# A nanobody against a Sphingomonadales DUF1971 domain

The nanobody covered a surface near the N-terminus of its target, a DUF1971 domain-containing protein from Sphingomonadales. The patch ran from a strand through a loop into a helix and mixed nonpolar side chains with charges of both signs. All structures and binding effects described here were computed, and none was measured.

Target sequence: MTEPYKSTPEFDQDSLPDALRKAHSTKEGVWGLLVVGKGAVRLVFHEPRREVSVRPGQPAVIPPQAVHHVETDGPMLMHVEFHTHDPSSAAG

Starting nanobody: QVQLQESGGGLVQPGGSLRLSCAASGLSISDAQMSWYRQAPGKERELVATTYSYRGRTQYADSVKGRFTISRDNAKNTVSLQMNSLKPEDTAVYYCNLFIWRDGDYDEYWGQGTQVTVSS

Backbone model:
């Protein structure tokens, strides 16, 4: 994993912004990393449609300009990291 | 340039009331999460109340629940905190906070704070 240049505050099921619950994307060249600290969230990509259950220790990569949204199903803690290249590309 | 300006602080007797106001300029608060924080001398800054853009939901710290009411007026671009039944432990500097997600990113802004002193 690379280091992010910016990270959001931690969100819970109530503080998750409206904008993240609706179709949106990152800017060109910006990779998102959805990190869950507690509980789970559902990351939904729109084209092609697919869903990813995101849990602690299993962060999800959001490619630049990919249209997606986040759904919650109960108590959770999450944040989003911003990267200038694919954060999963660091070899273990 | 985004600015937040708090007002309404002051000195009040225990059991009294104050209404804080935060006027935002430079962007609309309609899609923003607006919060009040406070910091007492020698303590960490703590969340007091939040009003979310999502469905008009609000949250309160347990210590103020039932006594404080946060409200927003999107048309006037202001957020307010009605503080009733004030106690000495509510003495603090109160800060307005604006958090907004737009254009694939987020921004956060803070006001300069307004002093609230509850003393007999």
């Amino acid at each position: 994993m690379t280091e992010p240049y910016k990270s959001t505050p931690e969100f819970d099921q109530d503080s998750l912004p409206d904008a993240l619950r609706k179709a949106h994307s990152t800017k060109e060249g910006v990779w998102g990393l959805l990190v869950v600290g507690k509980g789970a969230v559902r990351l939904v990509f729109h084209e092609p449609r697919r869903e990813v259950s995101v849990r602690p220790g299993q962060p999800a990569v959001i490619p630049p300009q990919a249209v997606h949204h986040v759904e919650t199903d109960g108590p959770m803690l999450m944040h989003v990291e911003f990267h200038t290249h694919d954060p999963s590309s660091a070899a273990g | 340039q985004v600015q937040l300006q708090e007002s309404g602080g002051g000195l009040v007797q225990p059991g009294g009331s104050l209404r804080l106001s935060c006027a935002a300029s430079g962007l609309s608060i309609s899609d923003a999460q607006m919060s009040w924080y406070r910091q007492a001398p020698g303590k960490e800054r703590e969340l007091v109340a939040t009003t979310y853009s999502y469905r008009g939901r609000t949250q309160y710290a347990d210590s103020v629940k039932g006594r404080f009411t946060i409200s927003r007026d999107n048309a006037k671009n202001t957020v307010s905190l009605q503080m009733n039944s004030l106690k000495p432990e509510d003495t603090a500097v109160y800060y307005c906070n604006l958090f907004i997600w737009r254009d694939g990113d987020y921004d956060e802004y803070w006001g300069q704070g307004t002093q609230v002193t509850v003393s007999s």

Residues are numbered sequentially along each chain, without an antibody numbering scheme. Initially, the binder's CDR2 lay along target Asp14, Ser15, Asp18 and Arg21. Its CDR3 covered target Lys6 through Pro9, along with Phe11, Ala19, Leu20 and Phe82. Each step made substitutions in the template, the best binder up to that point.

## 1. Trp101→Tyr, Arg102→Lys and Glu108→Tyr

With these CDR3 substitutions, predicted affinity rose. Tyr101 kept the tryptophan's contacts with target Ala19, Leu20 and Phe82, and exchanged Thr8 for Pro17. Tyr108 reached target Pro9, whereas the glutamate had made no lasting contact. Neither residue at 102 engaged the target. Aromatic rings stack well against proline, so either tyrosine may have helped. All three substitutions entered the template.

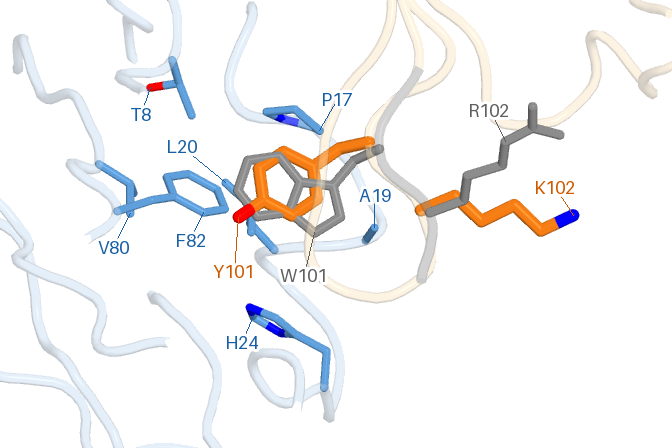
Trp101→Tyr and Arg102→Lys, with old side chains gray, new ones orange and target residues blue, including Pro17, Ala19, Leu20 and Phe82. Here and below, any dashes link polar atoms that lie close in one sampled model; the discussion ignores those that don't recur across predictions.

## 2. Tyr52→Phe and Tyr54→Arg

The variant ranked far lower and could not be placed reliably on the target. In CDR2, Tyr52 had rested against target Asp14 and Ser15, and Tyr54 against Arg21. Losing a hydroxyl beside polar residues could have hurt, as could bringing two arginines together.

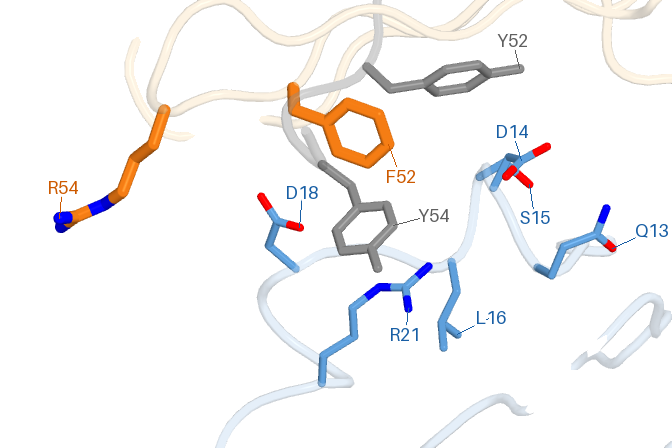
Tyr52→Phe and Tyr54→Arg, shown with target Asp14, Ser15, Asp18 and Arg21.

## 3. Phe99→Leu, Asp103→Tyr and Asp105→Trp

The predicted effect was strongly negative, and no dependable binding geometry emerged. Phe99 had covered target Pro9 and Phe11, while Asp103 only grazed Lys27. Asp105 had formed salt bridges with target Lys6 and Lys27. Both ring packing and charge pairing were altered, leaving the cause unresolved.

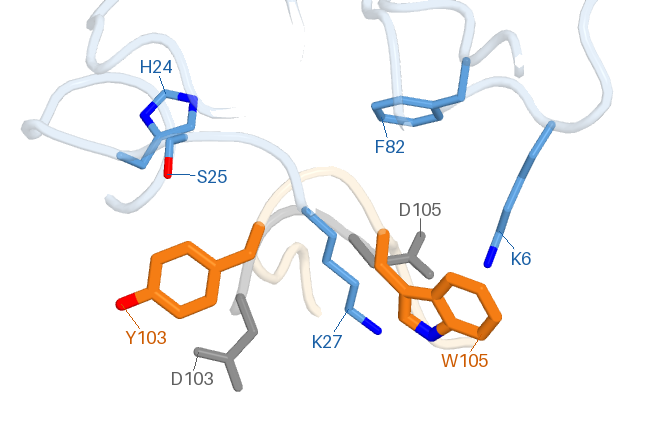
Asp105→Trp and Asp103→Tyr, shown with target Lys6, Lys27 and Phe82.

## 4. Asp105→Tyr

Predicted affinity fell sharply, leaving the binder's position uncertain. A neutral tyrosine could not reproduce the aspartate's salt bridges to target Lys6 and Lys27. Losing that charge might also have been enough to account for step 3.

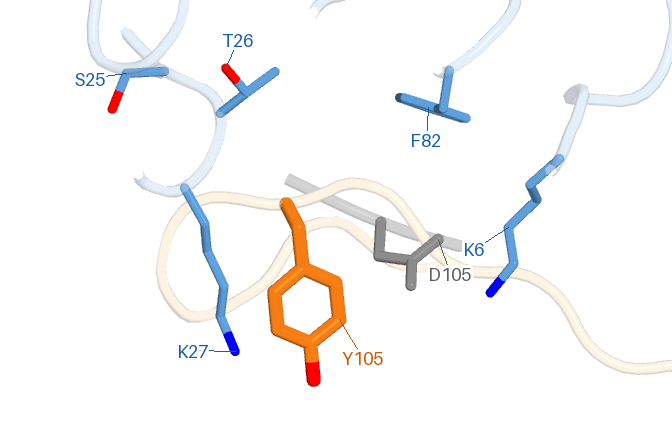
Asp105→Tyr, shown with target Lys6, Lys27 and Phe82.

## 5. Tyr54→Asp and Phe99→Tyr

This pair ranked far below the template and yielded no trustworthy complex. Aspartate could in principle have paired with target Arg21, but it removed the ring lying against that residue and put an acid near target Asp18. Tyr99 added a hydroxyl where phenylalanine had met nonpolar target Pro9 and Phe11. Either could have been responsible.

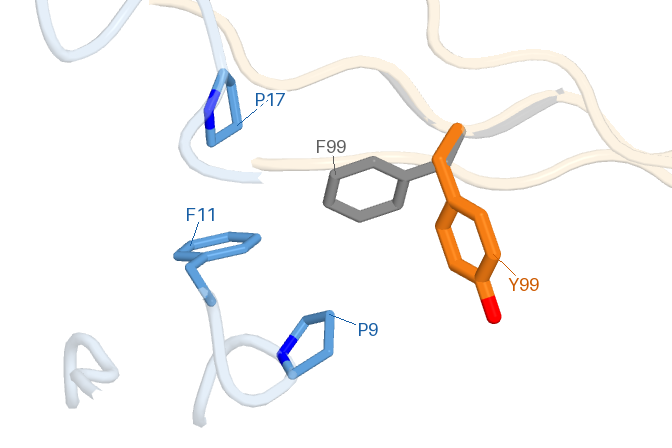
Phe99→Tyr, with the variant overlaid on the earlier pose, beside target Pro9, Phe11 and Pro17.

## 6. Arg57→Gly

The modelled interface improved. Arg57 in CDR2 had formed a salt bridge with target Asp14, and glycine made no persistent contact, so the contacts did not explain the gain. Exposed salt bridges often contribute little, and glycine may have eased the loop's conformation. Gly57 was carried forward.

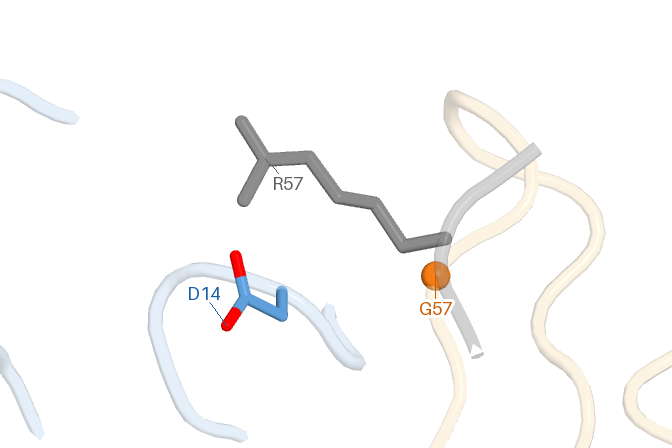
Arg57→Gly, shown with target Asp14.

## 7. Asp105→Val

The design ranked much lower, with no settled placement on the target. In the updated template, Asp105 lay against target Lys6 and formed a salt bridge with it. Valine is close to aspartate in size, which suggested that tyrosine's bulk had not been the only problem in step 4.

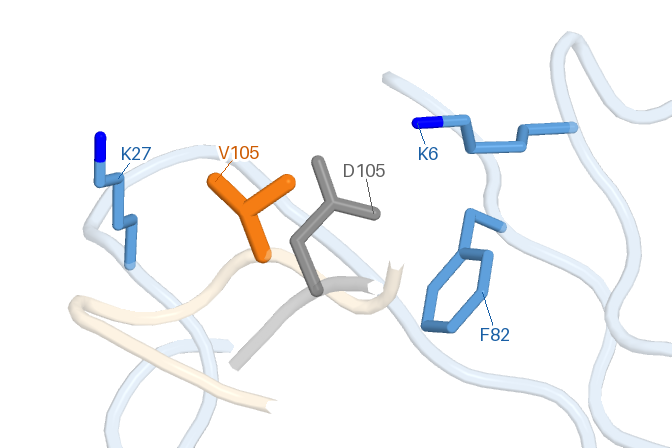
Asp105→Val, shown with target Lys6, Lys27 and Phe82.

## 8. Gly104→Met and Tyr108→Arg

The modelled interface deteriorated. Gly104 had skimmed target Ser25, Thr26 and Phe82, while methionine pressed against His24, Thr26 and Phe82. Position 108 touched target Pro9 only lightly before and after. Binder Tyr101 lost its contact with target Ala19, so the added bulk may have displaced CDR3, although Arg108 could also have contributed.

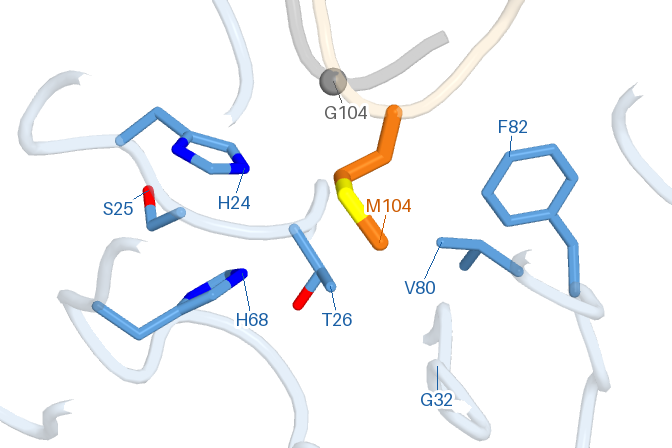
Gly104→Met, shown with target His24, Ser25, Thr26 and Phe82.

## 9. Asp105→Gln

Predicted affinity dropped steeply, and the complex could not be modelled with confidence. Glutamine can hydrogen-bond to lysine but cannot replace the salt bridge to target Lys6. Aromatic, aliphatic and polar replacements had now fared alike, pointing to the negative charge as the feature that mattered.

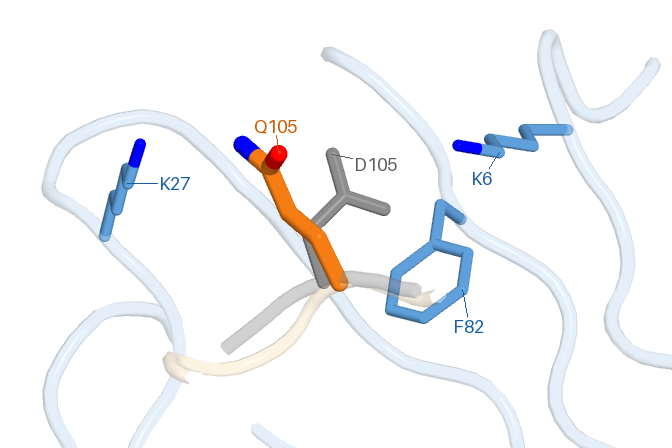
Asp105→Gln, shown with target Lys6, Lys27 and Phe82.

## 10. Tyr52→Arg and Asp103→Ser

The predicted effect was heavily negative. Arg52 gave up the tyrosine's contacts with target Asp14 and Ser15 and formed a salt bridge with Asp18, close to the like-charged Arg21. Ser103 brushed target Lys27, as the aspartate had.

The binder shifted: its Gln33 and Phe99 reached target Pro17, and its Leu47 reached Ser15. However, binder Ser53 lost a hydrogen bond to target Asp18, and binder Tyr54 left Arg21. The new contacts apparently did not compensate for the disrupted CDR2 arrangement.

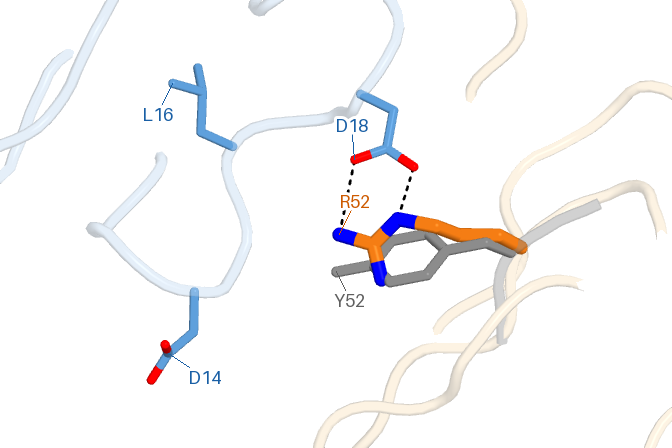
Tyr52→Arg, with the old binder overlaid on the new pose, beside target Asp14, Leu16 and Asp18.

## 11. Ile100→Leu and Tyr106→Phe

This variant ranked higher. Phe106 retained the backbone hydrogen bond to target Lys6 and the packing against Lys6, Ser7, Thr8 and Phe82. It lost the tyrosine's contact with target Pro9 and its hydrogen bond to the Ser7 backbone. Position 100 had no stable target contact in either form. The contacts offered no clear reason for the gain, though the hydroxyl was evidently dispensable. Both substitutions joined the template.

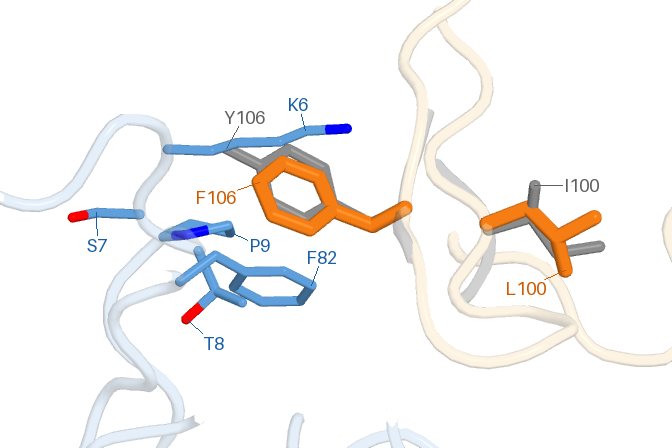
Tyr106→Phe and Ile100→Leu, shown with target Lys6, Ser7, Thr8, Pro9 and Phe82.

## 12. Tyr101→Trp

Restoring the original residue lowered predicted affinity. Both rings contacted target Thr8, Ala19, Leu20 and Phe82, but only tyrosine also reached Pro17. This isolated one substitution from step 1, in a later template, and suggested that the smaller ring fitted this largely nonpolar patch better.

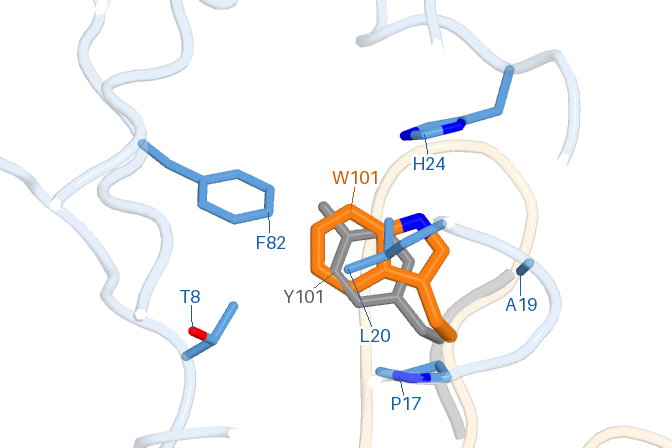
Tyr101→Trp, shown with target Thr8, Pro17, Ala19, Leu20 and Phe82.

## 13. Asp103→Lys and Phe106→Arg

Predicted affinity fell a long way, and no credible pose remained. Asp103 had sat at the edge of target Lys27, and Phe106 had lain along Lys6 through Thr8 and against Phe82. Both substitutions introduced positive charge near target lysines, and one removed a well-packed ring. Either repulsion or lost packing could explain the result.

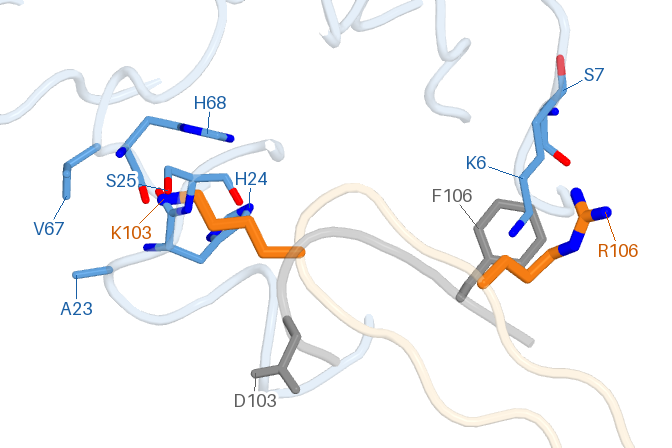
Phe106→Arg and Asp103→Lys, with the variant overlaid on the earlier pose, beside target Lys6, Ser7, His24 and Ser25.

## 14. Tyr54→Lys and Tyr108→Met

The pair ranked far lower and gave no reliable docking arrangement. The tyrosines had rested against target Arg21 and Pro9, respectively. Lysine might have repelled Arg21, but the variant carrying Asp54 had also fared badly, making loss of the ring the more consistent explanation. Position 54 was never changed alone, so this remained tentative.

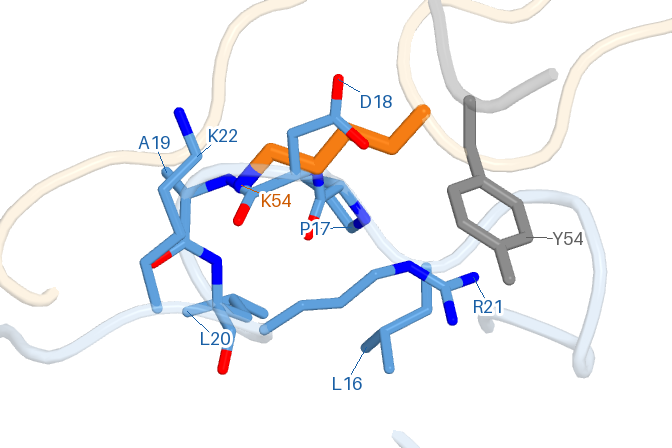
Tyr54→Lys, with the variant overlaid on the earlier pose, beside target Asp18, Arg21 and Lys22.

## 15. Phe99→Ile and Gly104→Lys

The predicted effect was severely negative, with the binding mode unresolved. Isoleucine lacked the flat face that Phe99 had presented to target Pro9 and Phe11. Lysine put a long, charged chain where glycine had just cleared target Ser25, Thr26 and Phe82, possibly crowding the loop.

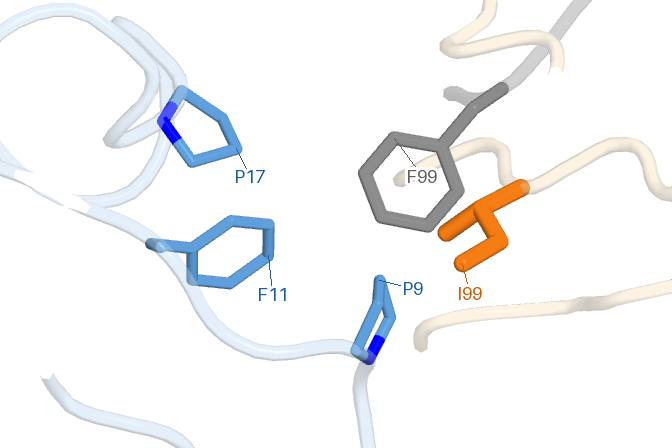
Phe99→Ile, shown with target Pro9, Phe11 and Pro17.

## 16. Asp31→Asn, Phe99→Ile and Tyr108→Ile

The modelled interface deteriorated. In CDR1, Asn31 removed a like-charge approach to target Asp18 and made no steady contact. Ile99 only grazed target Pro9 and lost Phe11, while Ile108 left Pro9 altogether. Binder Tyr101 gained target Phe11 but lost Thr8. Binder Tyr52 lost target Asp14, and binder Ser53 lost its hydrogen bond to Asp18.

Thinner packing around target Pro9 was a plausible cause. A pose survived with Ile99 here, hinting that Lys104 had contributed to the larger loss in step 15.

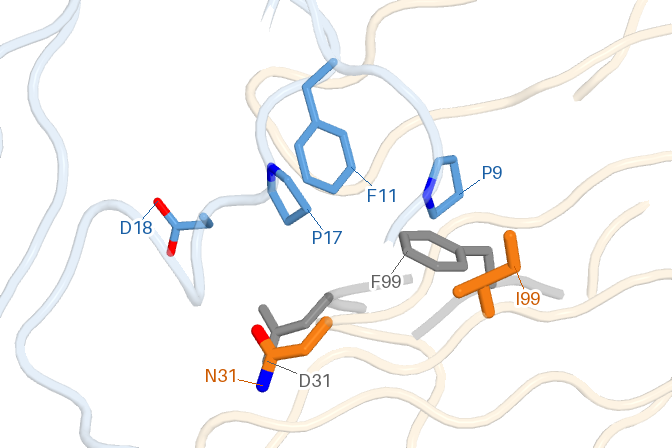
Phe99→Ile and Asp31→Asn, shown with target Pro9, Phe11, Pro17 and Asp18.

## 17. Asp31→Arg

The variant ranked lower. Asp31 had been near the like-charged target Asp18, but arginine formed no salt bridge there and approached target Lys22 instead. Reversing the charge seemed to exchange one repulsion for another.

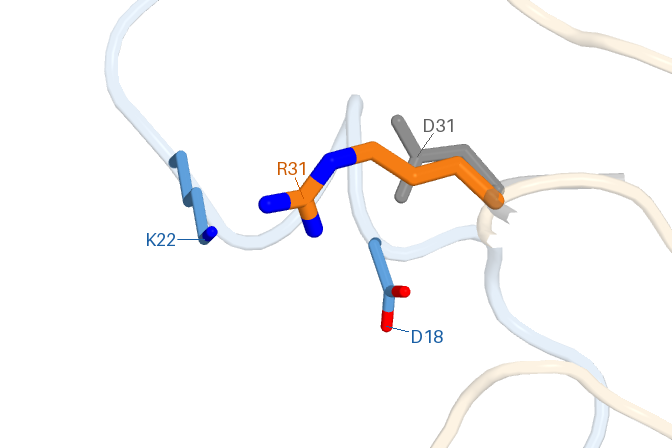
Asp31→Arg, shown with target Asp18 and Lys22.

## The resulting design

The best design was the template from step 11, carrying Arg57→Gly, Ile100→Leu, Trp101→Tyr, Arg102→Lys, Tyr106→Phe and Glu108→Tyr. It ranked far above the starting nanobody, and its predicted interface was moderately confident.

Final nanobody: QVQLQESGGGLVQPGGSLRLSCAASGLSISDAQMSWYRQAPGKERELVATTYSYRGGTQYADSVKGRFTISRDNAKNTVSLQMNSLKPEDTAVYYCNLFLYKDGDFDYYWGQGTQVTVSS

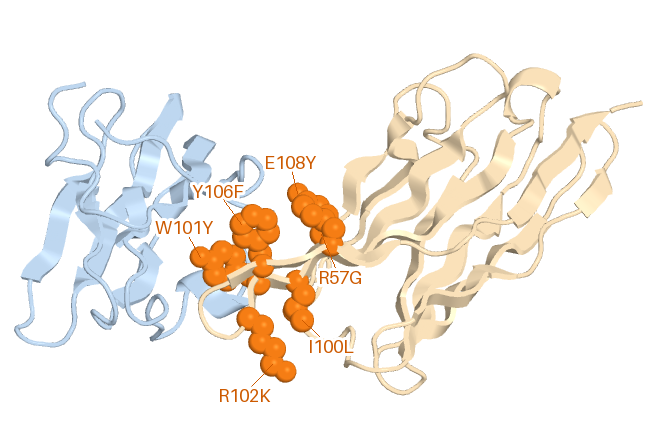
The final complex, with the target pale blue, the binder pale orange and side chains that differ from the start as orange spheres.

## What this target wants from a binder

The predictions favored an aromatic CDR3 anchored by an acid. The clearest preferences, each tested alone, were Asp105 opposite target Lys6 and tyrosine over tryptophan at 101, against target Thr8, Pro17, Ala19, Leu20 and Phe82. Combined substitutions gave weaker support to Phe99 over target Pro9 and Phe11, Phe106 along the Lys6 strand, and Tyr108 beside Pro9.

In CDR2, the favored arrangement had Tyr52 against target Asp14 and Ser15, Ser53 hydrogen-bonded to Asp18, and Tyr54 against Arg21. Glycine was preferred to arginine at 57, despite the lost salt bridge.

The predictions argued against neutral residues at 105 and arginine at 31. Less directly, they disfavored long side chains at 104 and charged replacements for the rings at 52, 54 and 106. Because acids and bases sat close together on this target, a charge suited to one residue risked repelling its neighbor.